Substitutions in a nanobody against a chagasin domain protein

The target was a proteinase inhibitor I42 chagasin domain-containing protein from Eubacteriales.

Target sequence: MINYVFVNDLIEIQLEEPPNNRKWELDLPRGFQTIKGSYNPNGYTLIRKWVIQPLVPGEFTIYCYYRQLCCGNPIVETRAYRIIVQ

Starting nanobody, numbered sequentially like the target: QVQLVESGGGSVQPGESLRLSCQASGRSFDRYTMAWYRQAPGKQRELVARISTVGLTVYGDSAWGRFTISRDNTRNTVYLQMTSLNVEDTAVYYCNGRSSRHVIGRPRENYWGRGTQVTVSS

Computed backbone of the complex, before any changes:
């Protein structure tokens, strides 16, 4: 899925993160800034959330890595988001 | 969920001016990037002008120096002031609204009006 946005738009990433000793990590490319990060923002949903903002036009892929919090922190799942900033 | 209704189109002579309006329904108009596009017969739809939630503007090549986009968030309205019109400006003009906030994995909020015809002829 390709996500088309404009420079300075807010992009929200929501990822399920049950309490299983694993955590999502955001790999943010140059040309973006993080506005906000939170976990479980309403107490029930178990969601890792970031709000990010593109600062320059271009084509980007944003990666999120789901890591085990022990044992060398291996990646157990990867999410990739294709973003075209206009 | 959002409806956009254009008005102000019509027939004019070369050199004249028109002002297009686009009325948006619903709340949170201030969260949408608004734009005007146009499509002439046999051509692809092209950007005329875009205005961000904070008033930053971008103009297409055909509109540069002649057209002005503006917005009034208290009236949920976006405008296109067109001056020095010529025959090449004849097209259907479309209002477009896109949320300045996009949730990955959900459909983009992207709304189009039905268009208003602008005809420039002698």
């Amino acid at each position: 899925m390709i996500n088309y946005v404009f420079v300075n738009d807010l992009i929200e990433i929501q990822l399920e993160e049950p309490p299983n000793n694993r955590k999502w990590e955001l790999d943010l490319p140059r040309g973006f800034q993080t506005i906000k990060g939170s976990y479980n923002p309403n107490g029930y949903t178990l969601i890792r959330k970031w709000v990010i903002q593109p600062l320059v036009p271009g084509e980007f892929t944003i990666y999120c890595y789901y890591r085990q919090l022990c044992c060398g922190n291996p990646i157990v799942e990867t999410r990739a988001y294709r973003i075209i900033v206009q | 969920q959002v409806q956009l209704v254009e008005s102000g189109g019509g027939s004019v002579q070369p050199g004249e001016s028109l002002r297009l309006s686009c009325q948006a329904s619903g709340r949170s108009f201030d969260r949408y990037t608004m734009a005007w596009y146009r499509q002439a017969p046999g051509k692809q739809r092209e950007l005329v002008a875009r205005i961000s939630t904070v008033g930053l503007t971008v103009y297409g090549d055909s509109a540069w120096g002649r057209f002005t986009i503006s917005r009034d968030n208290t009236r949920n309205t976006v405008y296109l002031q067109m001056t020095s019109l010529n025959v090449e400006d004849t097209a259907v003009y479309y209002c477009n609204g896109r949320s300045s906030r996009h949730v990955i994995g959900r459909p983009r909020e992207n709304y189009w009006g039905r268009g208003t015809q602008v005809t420039v002829s002698s």

Nothing was measured at the bench; all structures and effects on binding were computed.

1. In the H102L variant, the predicted bond with the target was stronger than in the starting design. Histidine at this CDR3 position had hydrogen-bonded to the target's N3, packed against its N3 and V5, and paired backbone to backbone with its L10 and E12. Leucine gave up only the bond to N3, suggesting that a nonpolar fit beside V5 was worth more. This variant became the working design.

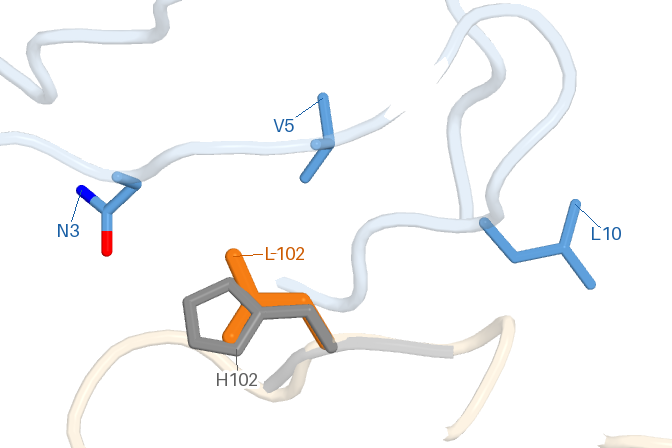
H102L beside the target's N3, V5 and L10, with the old side chain gray, the new one orange and target residues blue. These views use one predicted model apiece and draw its polar contacts as dashes; the description keeps to bonds found in a majority of the models.

2. R98Q+S100G gave a binder predicted to be about as tight as the working design, which stayed unchanged. In CDR3, glutamine lost the arginine's hydrogen bond to the target's Y4 backbone and its packing against F6. Glycine kept the serine's backbone bond to the target's L10. Neither original side chain appeared essential here.

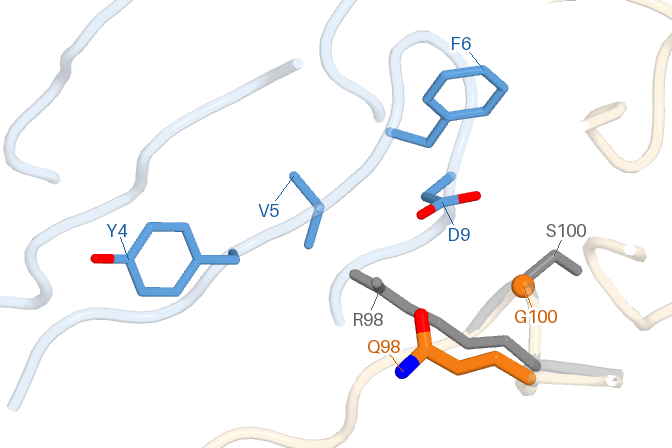
R98Q+S100G near the target's Y4, V5, F6 and D9.

3. Modelled affinity after R50K+V103A stood about level with that of the working design, and the pair was not kept. K50 in CDR2 still lay against the target's F6 and added a hydrogen bond to its Q86, while A103 in CDR3 scarcely reached E12, where valine had packed. The binder's S52, L56 and V58 gathered around F6, but R98 and S100 lost their contacts, so gains and losses may have cancelled.

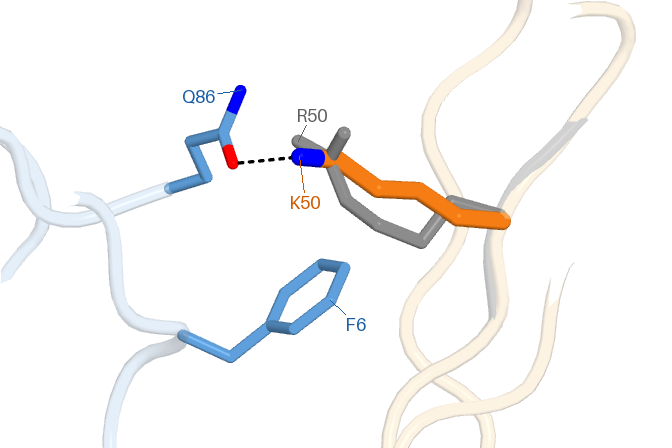
R50K near the target's F6 and Q86, with the old binder superimposed on the new pose.

4. For S100L, the predicted outcome was a loss of affinity, and serine stayed. Leucine kept the backbone bond to the target's L10 and added packing there, while the binder's V103 reached the target's Q14. The contacts did not explain the loss, although this part of the loop may prefer a small residue.

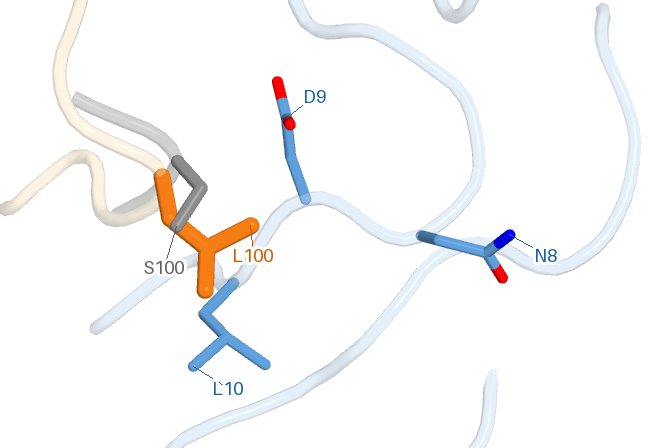
S100L beside the target's N8, D9 and L10.

5. Once S100Y+V103Y was made, the binder was expected to bind far worse, and both substitutions were dropped. Y100 kept the backbone bond and packed against the target's L10, as leucine had, while Y103 replaced valine against its E12. The result agreed with a dislike of bulk at position 100, but either tyrosine could have been responsible.

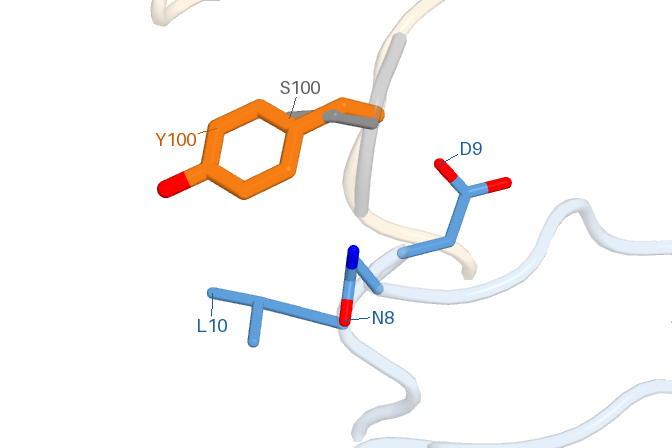
S100Y beside the target's N8, D9 and L10.

6. With T33I, predicted affinity fell, so threonine remained. Both side chains at this CDR1 position rested on the target's F6, but the binder's R98 lost its hydrogen bond to the target's Y4 backbone. The larger isoleucine may have disturbed the arrangement around the F6 ring.

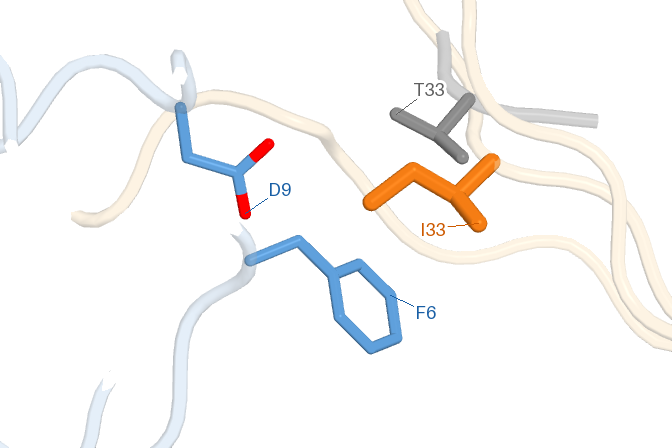
T33I near the target's F6 and D9.

7. In the R106Q variant, the modelled bond with the target was about as strong as in the working design. Arginine and glutamine at this CDR3 position both only grazed the target's Q14, which probably explained why removing the charge mattered little. Arginine was retained.

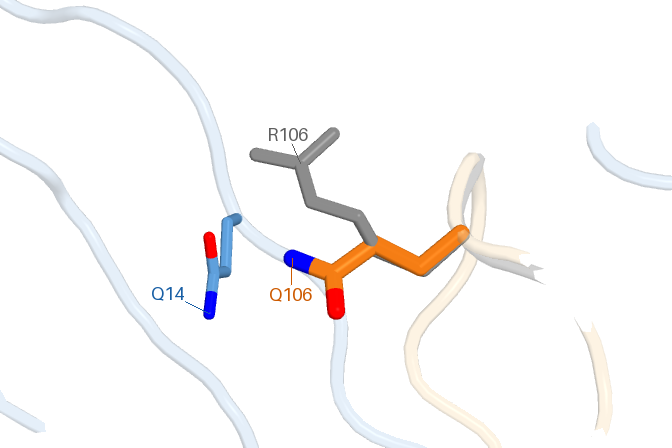
R106Q near the target's Q14.

8. R101W+L102M produced a binder predicted to be roughly as tight as the working design, and it was set aside. W101 in CDR3 preserved the packing on the target's L10 and V51 but exchanged a salt bridge to E12 for a hydrogen bond. M102 kept the leucine's contacts and also reached the target's I11, while the binder's V103 gained Q14 and its I104 lost N3. Methionine appeared to be an acceptable nonpolar alternative, at least in this pairing.

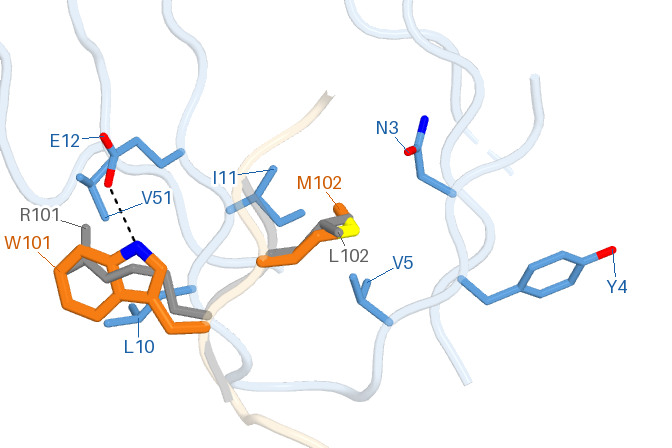
R101W+L102M among the target's N3, V5, L10, I11, E12 and V51.

9. Predicted affinity after T33V was about level with that of the working design, and threonine again stayed. Valine, nearly identical in shape, packed against the target's F6 in the same way. Taken with T33I, this suggested that size mattered more here than the hydroxyl group.

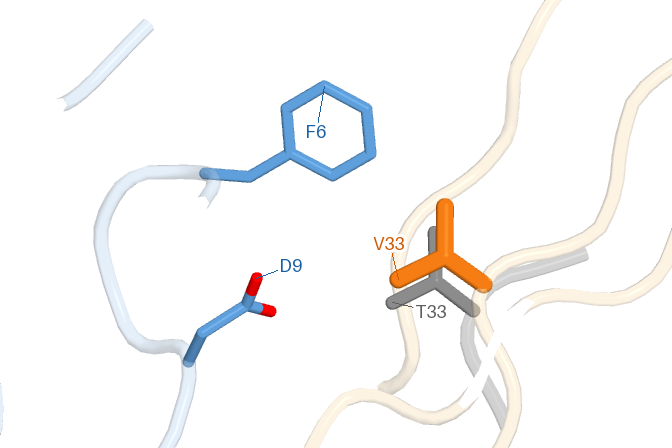
T33V near the target's F6 and D9.

10. For L56E+L102R, the prediction was a large loss of affinity, and neither was kept. E56 in CDR2 formed a hydrogen bond to the target's N8, which leucine had only brushed. R102 kept the packing and backbone pairing and restored a hydrogen bond to the target's N3. Placing a charge against the nonpolar V5 may have cost more than these bonds repaid, though the glutamate could also have contributed.

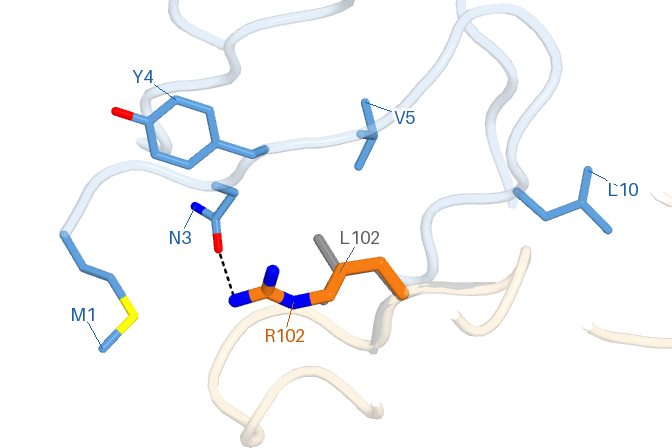
L102R near the target's M1, N3, Y4, V5 and L10.

11. When V103K+G105N was made in CDR3, the binder was expected to bind better. K103 lay against the target's E12 as valine had, now placing a positive charge near the acid, although no salt bridge appeared. N105 lightly touched the target's Y81, where glycine had made no lasting contact. The binder's R50 gained Y4 packing and a hydrogen bond to Q86, and S52 met F6, while R98 lost its Y4 backbone bond and F6 packing and S100 its bond to L10. A similar rearrangement had brought no gain in variant 3, so the cause remained uncertain. The pair entered the working design.

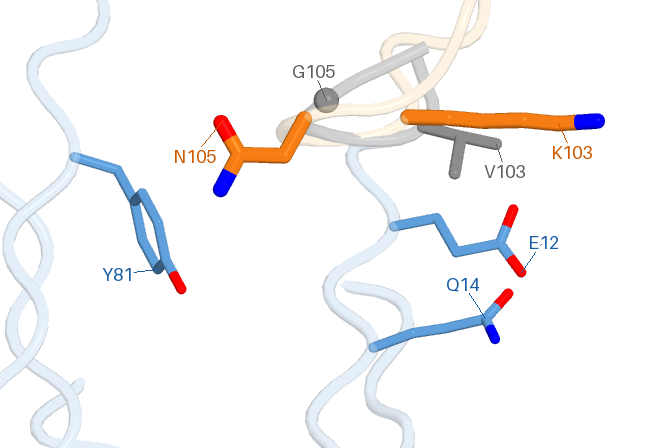
V103K+G105N near the target's E12, Q14 and Y81.

12. With V58F+R108G, predicted affinity rose, and both were carried forward. F58 in CDR2 met the target's F6 and Q86 as valine had, but offered a broader, aromatic surface. G108 in CDR3 gave up the arginine's hydrogen bond to the target's Y4 backbone, while the binder's R98 regained one in place of another bond to Y4. The binder's R101 and I104 also added packing on the target's E12 and N3, respectively. Better cover for F6 or a freer loop could each have helped.

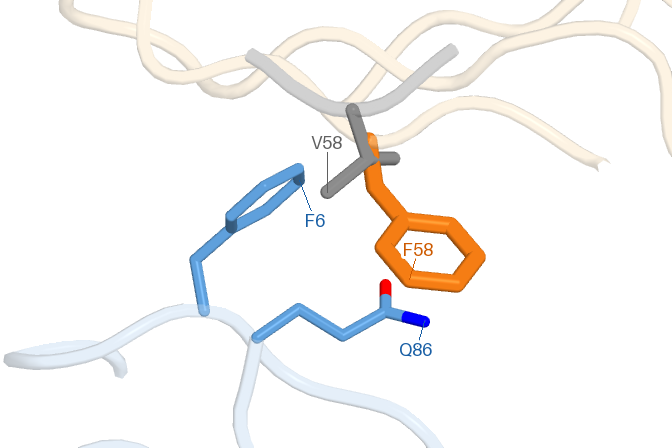
V58F beside the target's F6 and Q86.

13. In the I104V+G108L variant, the predicted bond with the target was far weaker than in the working design, which was retained. V104 in CDR3 kept its backbone pairing with the target's E12 and its packing on I13 and Y81, but no longer reached N3 or I11. L108 only skimmed the target's Y4. The binder's R98, S100 and N105 gained contacts, whereas R50 lost the target's Q86, and S52 and L56 left F6.

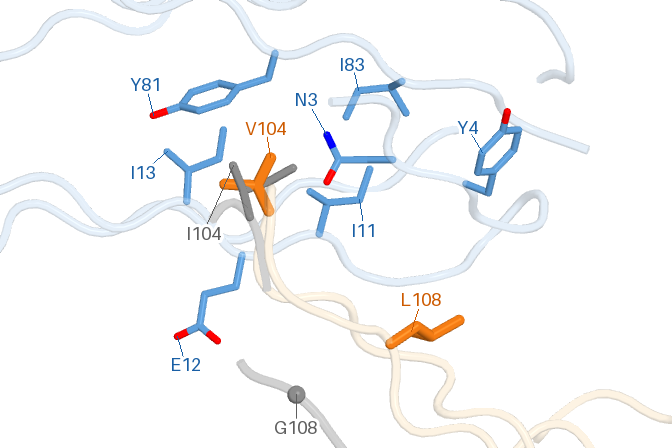
I104V+G108L near the target's N3, Y4, I11, E12, I13 and Y81.

14. G108L alone gave a binder predicted to be far looser than the working design, so glycine stayed. Leucine again made only a glancing contact with the target's Y4, where glycine had none. The same three CDR2 contacts disappeared, despite gains by the binder's R98, S100 and I104. This substitution was therefore sufficient for a large loss, perhaps because leucine restricted the loop without supplying the hydrogen bond that arginine once had.

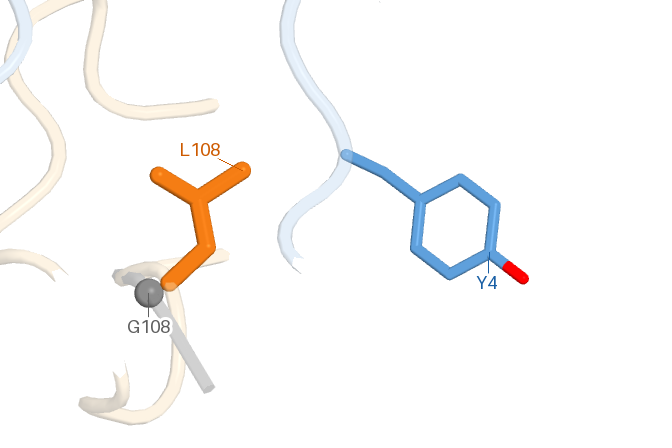
G108L near the target's Y4, with the old binder superimposed on the new pose.

15. Computed affinity after R101Y+I104V stood below that of the working design, and both were discarded. Y101 still packed on the target's L10 and E12 and removed a like charge near its K49, but a hydrogen bond replaced the salt bridge to E12. V104 lost the target's N3 and gained packing on E12. The binder's S100 and N105 added contacts, while the three CDR2 contacts vanished again. The weaker charge pairing or the shorter side chain could have accounted for the loss.

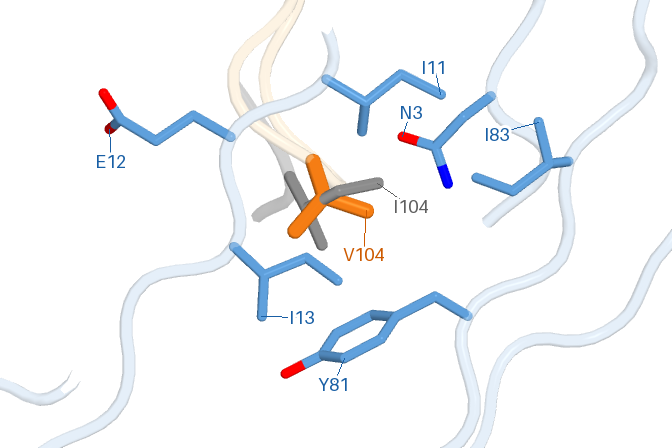
I104V among the target's N3, I11, E12, I13, Y81 and I83.

16. For L56I+I104V, the predicted outcome was a large drop in affinity, and the working design stood. I56 still packed against the target's F6, but V104 again lost its N3 and I11. New hydrogen bonds from the binder's N105 to the target's Q14 backbone and Y81 did not compensate. Every variant containing I104V had fared worse, suggesting that isoleucine filled this site better, although valine was never tested alone.

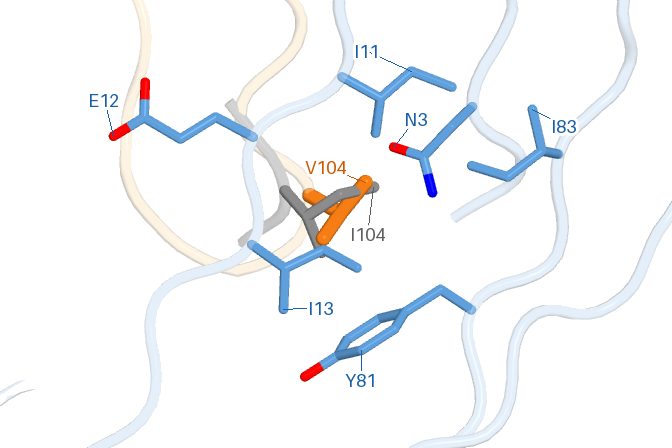
I104V near the target's N3, I11, E12, I13, Y81 and I83.

17. After I51Y+L102I, the binder was expected to bind worse, and the pair was not adopted. Y51 in CDR2 lost the isoleucine's faint contact with the target's F6. I102 kept its backbone pairing and its packing on the target's V5 and I11, but exchanged N3 for D9. The binder shifted its pose, gaining R98 and S100 contacts, including a salt bridge from R98 to the target's D9, and losing the same three CDR2 contacts. Either the tyrosine's bulk or the branching of I102 close to the backbone might have moved it.

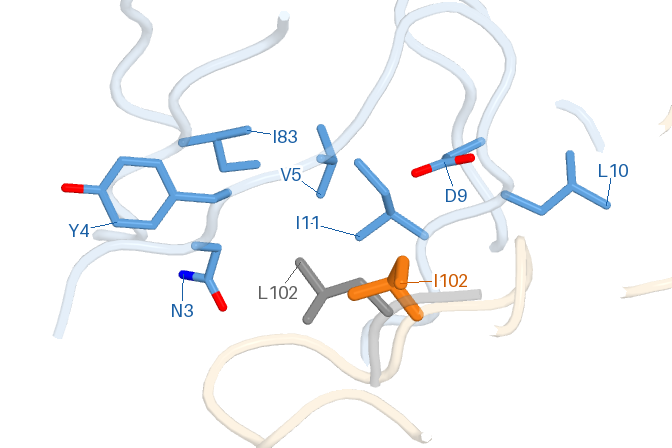
L102I near the target's N3, V5, D9, L10 and I11.

The best design was variant 12, carrying V58F+H102L+V103K+G105N+R108G. It was predicted to bind far better than the starting design, with a confidently modelled interface.

Final sequence: QVQLVESGGGSVQPGESLRLSCQASGRSFDRYTMAWYRQAPGKQRELVARISTVGLTFYGDSAWGRFTISRDNTRNTVYLQMTSLNVEDTAVYYCNGRSSRLKINRPGENYWGRGTQVTVSS

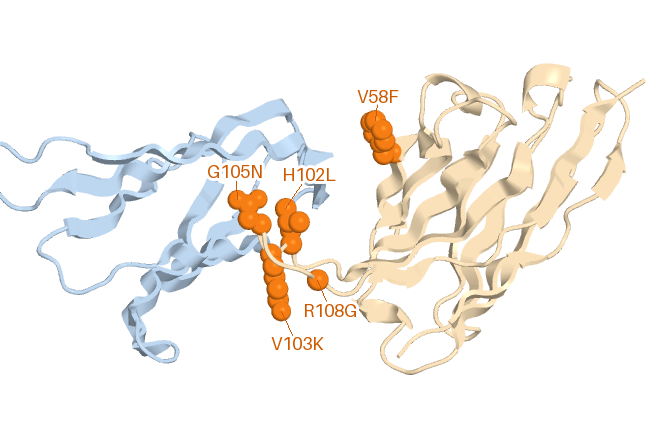
The final complex, with the target pale blue, the binder pale orange and side chains that differ from the start as orange spheres.

The predictions favored a binder that held the target in two places. At the first, CDR3 paired with the strand carrying the target's L10 and E12 through the backbone of positions 102 and 104. Position 102 favored a nonpolar side chain, leucine or possibly methionine, against the target's N3, V5 and I11, and position 104 appeared to need isoleucine's reach across N3, I11, I13 and Y81. The binder's R101, K103 and R106 surrounded the target's E12 with positive charge, two of them through salt bridges, although R101 and R106 had each been replaceable in an earlier design.

At the second, the binder's T33, R50, S52, L56 and F58 enclosed the target's F6, with R50 hydrogen-bonded to Q86 and R98 to the Y4 backbone nearby. The models favored a side chain of threonine's size at 33, and the best design had an aromatic ring at 58 and glycine at 108. They argued against bulk at 100, isoleucine at 33 and leucine at 108, and less certainly against charge at 102 and valine at 104. Added hydrogen bonds or contacts did not by themselves bring higher predicted affinity.